The starting design was a 68-residue minibinder set against a tail assembly chaperone from Paenibacillus.

Target: MTTKFDVKALREKALQTDDIKHGSVYVEEWDAEFPVRSLSGKGLKDVLTKSKNAKGERDEIRMSLLAAIVGCADETGTRVFDDTDLAVFESDSKSAAPILKIGKAVLELSALSDGAKADAKKS

Starting design: SNGPAANMSEEEQFILFLHDLRIIAARLEEEEYRARGGRPATEAQKLAVFFRAMRQAWAAVDDFVENN

Structure prediction before any mutation:
Amino acid sequence: MTTKFDVKALREKALQTDDIKHGSVYVEEWDAEFPVRSLSGKGLKDVLTKSKNAKGERDEIRMSLLAAIVGCADETGTRVFDDTDLAVFESDSKSAAPILKIGKAVLELSALSDGAKADAKKS
Amino acid sequence: SNGPAANMSEEEQFILFLHDLRIIAARLEEEEYRARGGRPATEAQKLAVFFRAMRQAWAAVDDFVENN
């Protein structure tokens, strides 16, 4: 009797397949091209938990800033920014548009990856 | 489980948010395109539409959680 699914082989395929999406975005204000990647499961948790404001409310701007910080990384996963840069991008000394373009690109890549998973989960 | 069934995890909510964000952003971009008479959006307009979509996606997630 042959089973329809080989669960051990499926587990190994899922764990070994690189399913992170990669891209880049040109930021004209800084005259530089930045690598972006879709958020991993850890990245999703980090962005969600850290994006709440002092009142515990979700903050869409902070979410996009965190998406940029976590997801602006090369193919090896080496990030351009780190968590201490969040305060800099929330300061009065930085324009929001350049970093938000990076955050938008990360979230768009993540929506292509995790949105497909959510669609399958909801069907 | 019964009590936790009313409380989606934060990760599950974020995944649902990303799903809704993709759908809502596409819809809002189409509506704005038509409202603009088919003219291309500026970068500022693209960001504004994206943030509107994010707000609506979170509202949809919150509504789903409240009703389930």
């Amino acid at each position: 009797m042959t089973t329809k699914f080989d669960v051990k082989a499926l587990r190994e395929k899922a764990l070994q397949t690189d399913d992170i999406k990669h891209g880049s975005v040109y930021v004209e204000e800084w005259d530089a091209e930045f690598p972006v990647r879709s958020l991993s499961g850890k990245g999703l948790k980090d962005v969600l938990t850290k994006s709440k404001n002092a009142k515990g409310e979700r903050d869409e701007i902070r979410m996009s800033l965190l998406a940029a910080i976590v997801g602006c990384a090369d193919e090896t996963g080496t990030r351009v920014f780190d968590d201490t840069d969040l305060a800099v991008f929330e300061s009065d000394s930085k324009s929001a548009a350049p970093i938000l373009k990076i955050g938008k690109a990360v979230l768009e890549l993540s929506a292509l990856s995790d949105g497909a998973k959510a669609d399958a989960k909801k069907s | 489980s019964n009590g936790p069934a009313a409380n989606m995890s934060e990760e599950e909510q974020f995944i649902l948010f990303l799903h809704d964000l993709r759908i809502i952003a596409a819809r809002l971009e189409e509506e704005e395109y038509r409202a603009r008479g088919g003219r291309p959006a500026t970068e500022a307009q693209k960001l504004a539409v994206f943030f509107r979509a994010m707000r609506q996606a979170w509202a949809a997630v919150d509504d789903f959680v409240e009703n389930n």

Two binder helices lay against a largely helical site. On the first, Phe14 and Leu18 packed against the target amid several salt bridges. On the second, Leu47, Phe50, Phe51, Met54 and Trp58 formed a hydrophobic strip ending near Asp62. All structures and binding effects here are model predictions, not experimental findings. Each mutant was compared with the reference, the best design up to that point.

## Mutant 1: D62E

Binder Asp62 formed a salt bridge with Arg58 in a target loop. Lengthening it to glutamate was predicted to impair binding. Glu62 found no steady partner, and the first helix lost contacts with target Ala118, Lys121 and Lys122. The bridge probably depended on reach as well as charge.

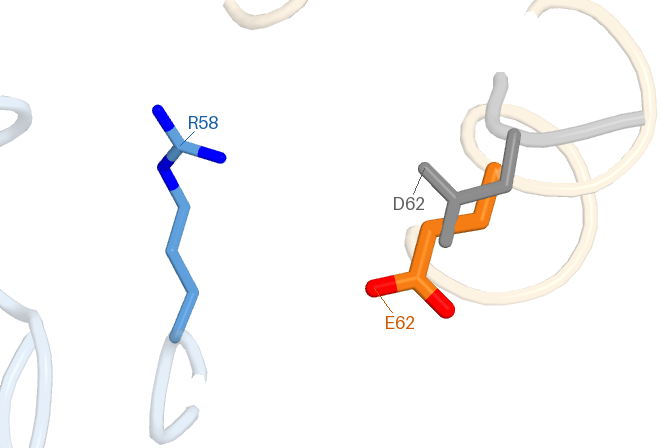
D62E near target Arg58, with the old side chain in gray, the new one in orange and target residues in blue. Only one of the repeated predictions is pictured each time, with dashes for its possible hydrogen bonds; the text counts only contacts that most of the models share.

## Mutant 2: E10K

Glu10, on the first helix, packed against target Leu48 and paired with Lys52. With lysine in its place, the modelled interaction got weaker. Lys10 sat close to target Lys52, presumably turning attraction into repulsion.

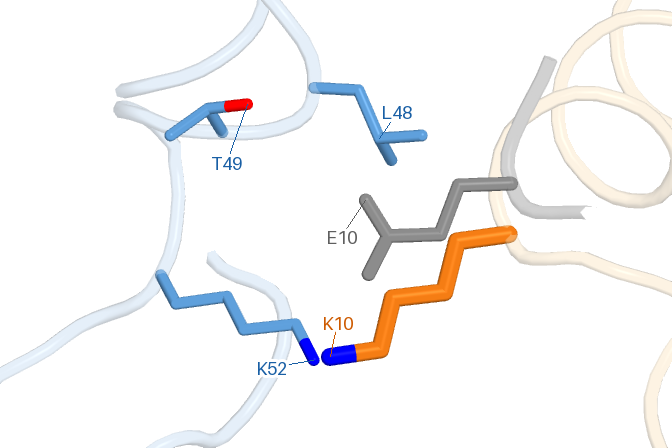
E10K beside target Leu48, Thr49 and Lys52.

## Mutant 3: Q13Y

Gln13 of the first helix only grazed target Arg58. Tyrosine here was predicted to be harmful. It packed against and hydrogen-bonded to Arg58, and binder Arg55 gained a bridge to target Glu60, but binder His19 lost its hold on target Ala118 and Asp119. The losses may have outweighed the gains.

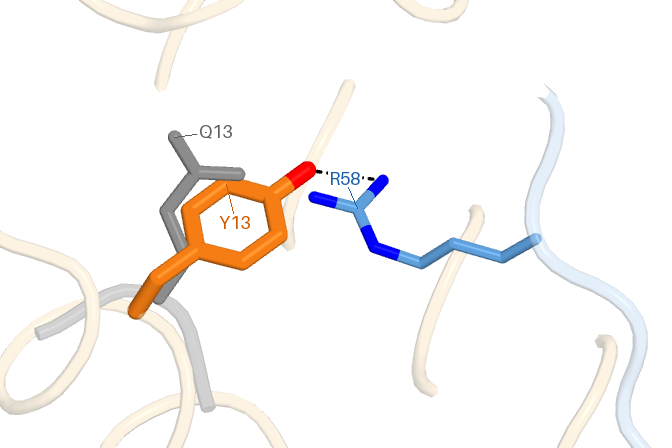
Q13Y next to target Arg58.

## Mutant 4: F14E/K46L

Binder Phe14 rested on target Leu44, Leu48 and Met63, while Lys46, on the second helix, scarcely reached target Lys104. Together the changes were predicted to impair binding severely, and no reliable pose emerged. Placing a charge in a hydrophobic patch is a likely cause, though neither change was tested alone.

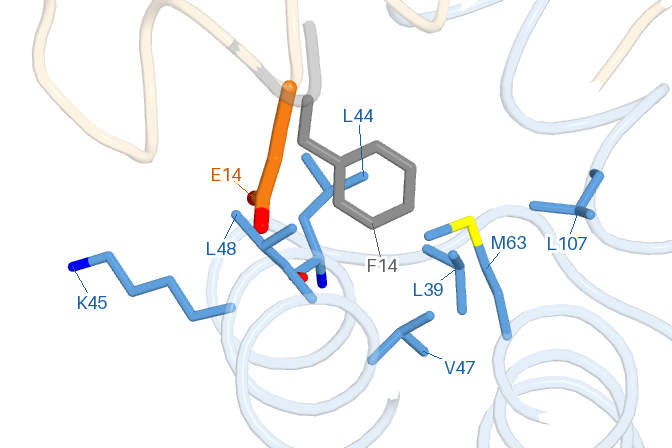
F14E, laid onto the earlier design's pose, among target residues including Leu44, Leu48 and Met63.

## Mutant 5: E43V

Glu43, early in the second helix, brushed target Lys101. Valine made the modelled interaction weaker. It packed against Lys101, but the first helix lost contacts with target Ala118, Lys121 and Lys122. Removing a negative charge near a lysine may also have contributed.

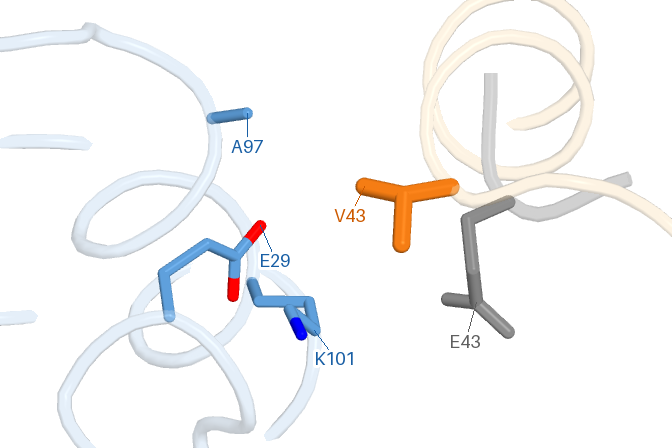
E43V with target Glu29, Ala97 and Lys101.

## Mutant 6: A25K/M54F

Ala25 of the first helix had no steady contact, and Met54 of the second lay against target Glu60 and Leu107. The pair of changes was predicted to improve binding and became the reference. Lys25 formed a salt bridge with target Glu108, while Phe54 kept methionine's contacts and added target Met63, which binder Phe17 no longer touched. The charge pair, the broader ring or both could account for the gain.

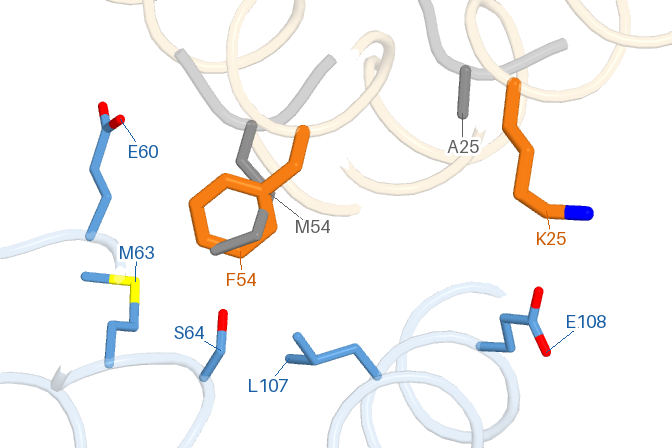
A25K and M54F with target Glu60, Met63, Ser64, Leu107 and Glu108.

## Mutant 7: K46D

Binder Lys46 made only glancing contact with target Lys104, yet aspartate was predicted to be very harmful. Asp46 remained just as peripheral, but binder Glu43 now lay near target Glu28 and Glu29. Extra negative charge by this acidic patch may have been costly, although the direct contacts did not explain so large an effect.

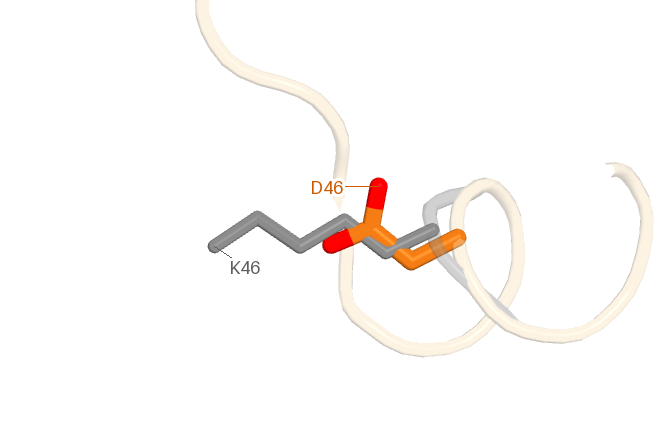
Close-up of K46D, with no target residue near enough to be drawn.

## Mutant 8: E10K

In the new reference, binder Glu10 still paired with target Lys52. Reversing its charge this time made the modelled interaction much weaker, with no dependable pose. Repulsion between the lysines again seemed the likely reason.

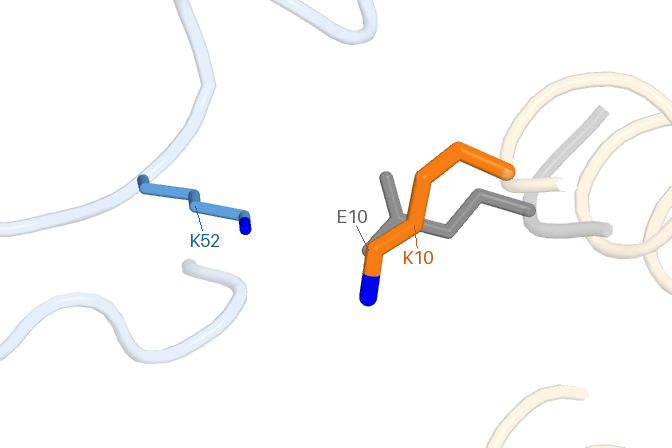
E10K near target Lys52.

## Mutant 9: F50Y/F54Y

Binder Phe50 packed against target Lys104, Leu107 and Glu108, and Phe54 against Glu60, Met63 and Leu107. Adding a hydroxyl to each ring was predicted to impair binding greatly. Tyr54 hydrogen-bonded to the backbone of target Glu60 but left Met63, Tyr50 left Leu107, and neighbouring packing loosened. One or both hydroxyls probably disturbed a close nonpolar fit.

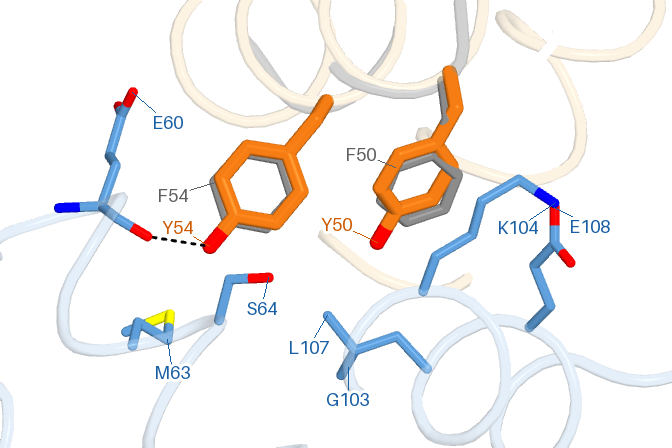
F50Y and F54Y among target residues including Glu60, Met63, Lys104 and Leu107.

## Mutant 10: F51H/F54K

Binder Phe51 lay on target Ser64 and Leu100, next to Phe54 on Glu60, Met63 and Leu107. The modelled interaction got far weaker when both were replaced. His51 barely reached target Glu60, and Lys54 only hydrogen-bonded to Ser64, apparently a poor exchange for the packing of two rings.

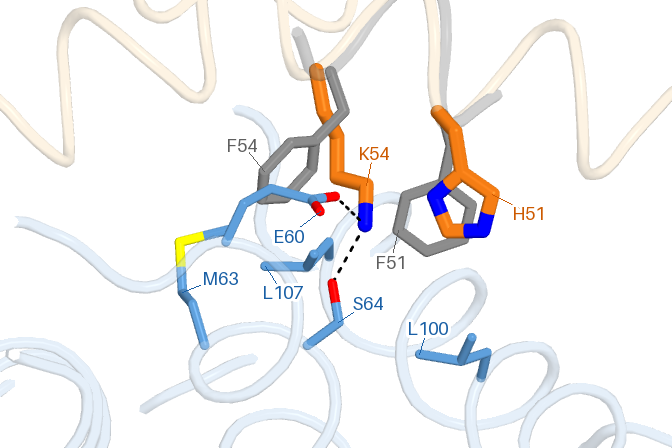
F51H and F54K with target Glu60, Met63, Ser64, Leu100 and Leu107.

## Mutant 11: F50M

Methionine replaced the binder ring that lay across target Lys104, Leu107 and Glu108. This was predicted to be very harmful, and the binder could not be placed with confidence. Hydrophobicity alone seemed insufficient without the flat, rigid ring.

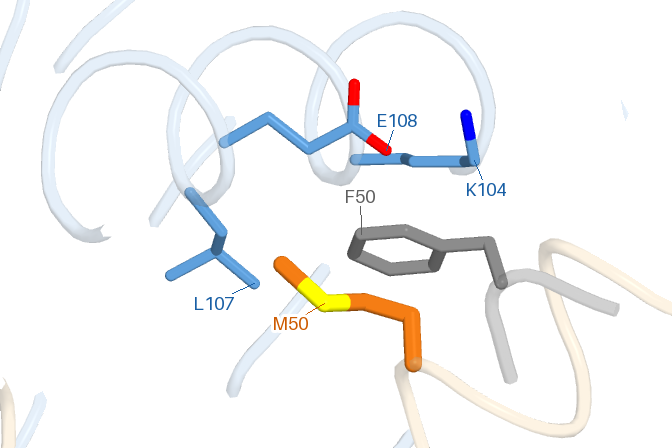
F50M facing target Lys104, Leu107 and Glu108.

## Mutant 12: R55H

Arg55, on the second helix, hardly touched target Glu60. With histidine the modelled interaction got stronger, and the change was carried forward. His55 packed against Glu60 and hydrogen-bonded to it. The compact ring probably met this nearby acid more readily than the long, flexible arginine had.

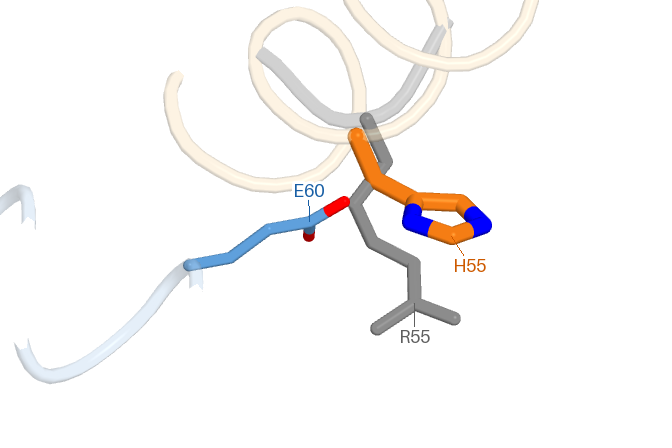
R55H beside target Glu60.

## Mutant 13: L18A

Binder Leu18 packed against target Ser110 and Ala111. Trimming it to alanine was predicted to be essentially harmless, but without a gain the reference kept leucine. Ala18 still touched Ala111, and other contacts were traded: binder Phe14 left target Leu39 and Met63, while binder Arg22 reached target Leu112. Leucine's bulk seemed dispensable.

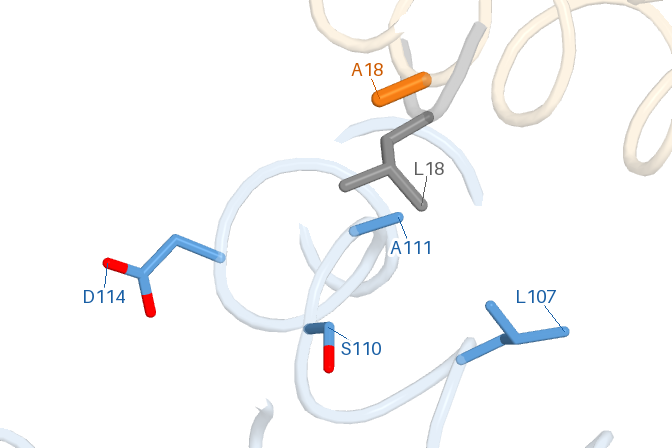
L18A with target Leu107, Ser110, Ala111 and Asp114.

## Mutant 14: F50V

Binder Phe50, still spanning target Lys104, Leu107 and Glu108, was changed to valine. A much weaker interaction was predicted, with no trustworthy pose. Valine likely covered too little of this surface, and its branching is also less suited to a helix.

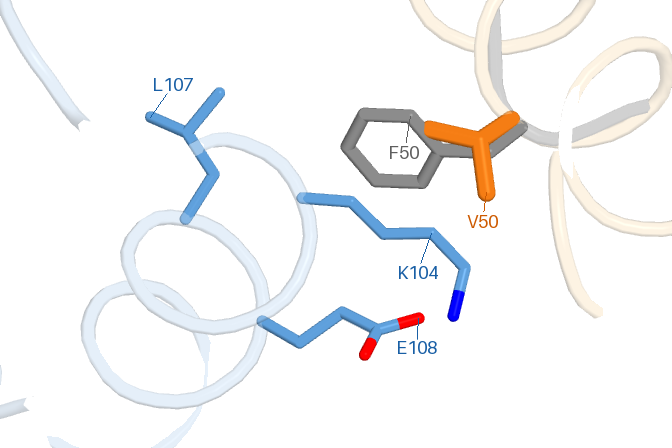
F50V, laid onto the earlier design's pose, near target Lys104, Leu107 and Glu108.

## Mutant 15: L18R/F51K

Binder Leu18 contacted target Ser110 and Ala111, and Phe51 contacted Ser64 and Leu100. Making both positive was predicted to impair binding severely and left the pose uncertain. Long charged side chains may have fitted these uncharged patches poorly, but their separate effects were unknown.

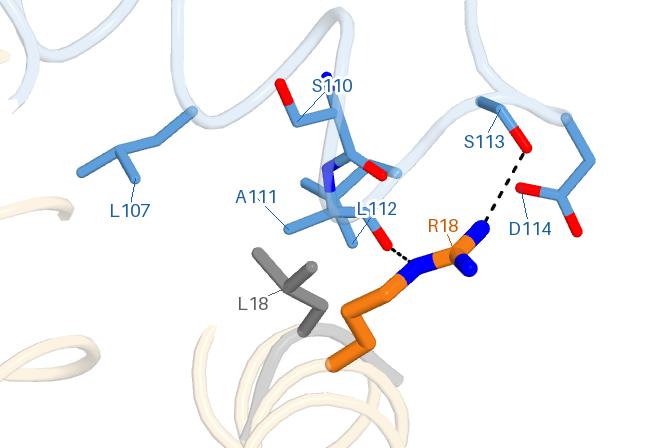
L18R near target Leu107, Ser110, Ala111 and Asp114.

## Mutant 16: D62A

Binder Asp62 still bridged to target Arg58. Alanine was predicted to be very harmful. It made no steady contact and no other contacts changed, pointing to the lost salt bridge as the cause.

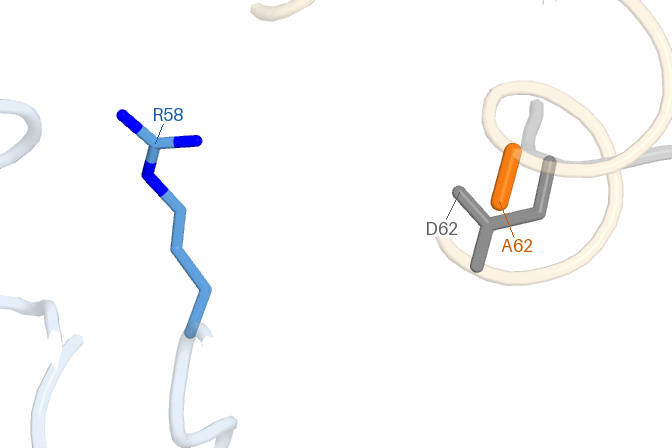
D62A near target Arg58.

## Mutant 17: D62P

Proline next replaced the same aspartate, the partner of target Arg58. The modelled interaction got much weaker. Pro62 had no lasting contact, and the pose shifted, bringing binder Phe64 onto target Leu48. Besides removing the bridge, proline may have distorted the helix.

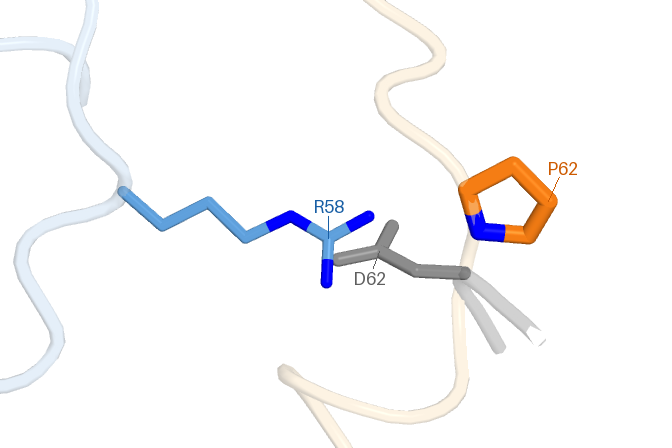
D62P near target Arg58, with the old binder laid onto the new pose.

## Mutant 18: F51Y

Binder Phe51 packed against target Ser64 and Leu100. Tyrosine was predicted to be helpful, and this mutant became the reference. Tyr51 kept both contacts, added packing against target Lys104, and hydrogen-bonded to Ser64 and the backbone of Leu100 and Lys104. The hydroxyl apparently found polar partners at no cost to the ring's fit.

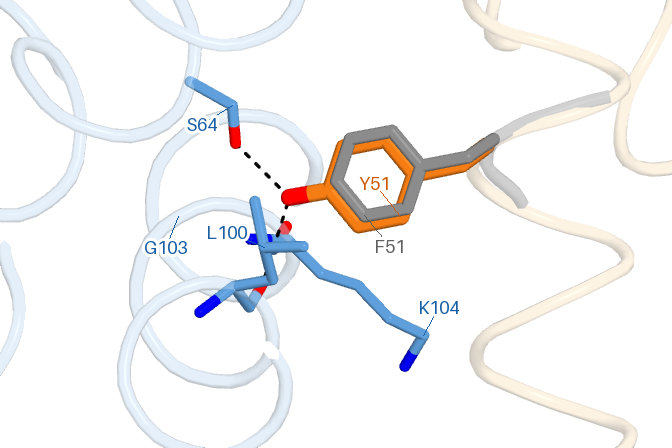
F51Y with target Ser64, Leu100, Gly103 and Lys104.

## Mutant 19: Y51I

Isoleucine replaced binder Tyr51, which both packed against and hydrogen-bonded to target Ser64, Leu100 and Lys104. The change was predicted to impair binding greatly, and no convincing pose was found. Isoleucine probably fell short because it offered neither the ring nor the hydroxyl.

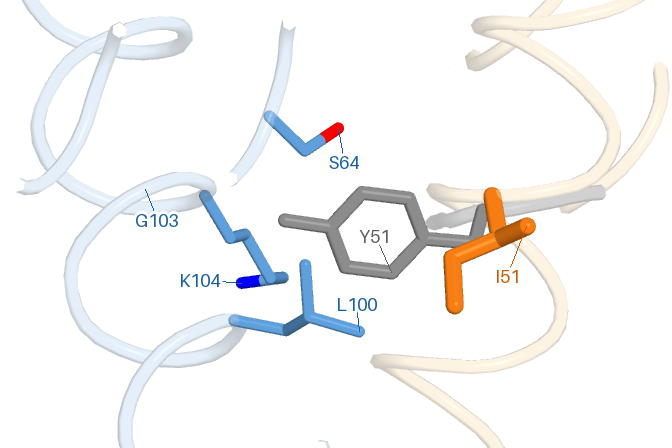
Y51I with target Ser64, Leu100, Gly103 and Lys104.

## What the predictions favored

The best design was mutant 18, carrying A25K/F51Y/M54F/R55H. Its interface was modelled with confidence, and it was predicted to bind far better than the start.

Final design: SNGPAANMSEEEQFILFLHDLRIIKARLEEEEYRARGGRPATEAQKLAVFYRAFHQAWAAVDDFVENN

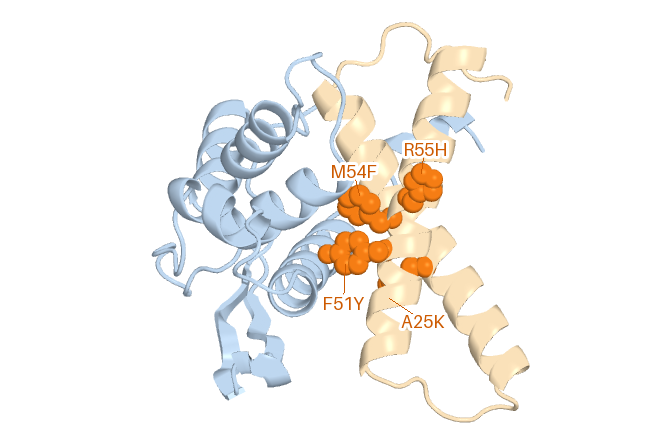
The final complex, with the target in pale blue, the binder in pale orange and side chains that differ from the start as orange spheres.

The predictions favored an aromatic core on the binder's second helix: phenylalanines at 50 and 54 over target Leu107, and tyrosine at 51, where a hydroxyl could reach target Ser64 and nearby backbone. Binder Phe14 covered the target's Leu44, Leu48 and Met63 patch. Binder Leu47 and Trp58 extended the packing but were never varied, while position 18 tolerated alanine.

Around this core, the model preferred matched polar partners: binder Glu10 for target Lys52, His55 for target Glu60, and aspartate specifically at 62 for target Arg58. Binder Lys25 paired with target Glu108, though its benefit was never separated from that of Phe54.

The predictions argued against lysine at binder position 10, aspartate at 46, tyrosine at 13, valine at 43 and nonaromatic replacements at 50 or 51. Mutants that put charges in the core, or hydroxyls on both 50 and 54, also fared badly. New contacts tended to help when the surrounding packing and charge pairs were largely preserved.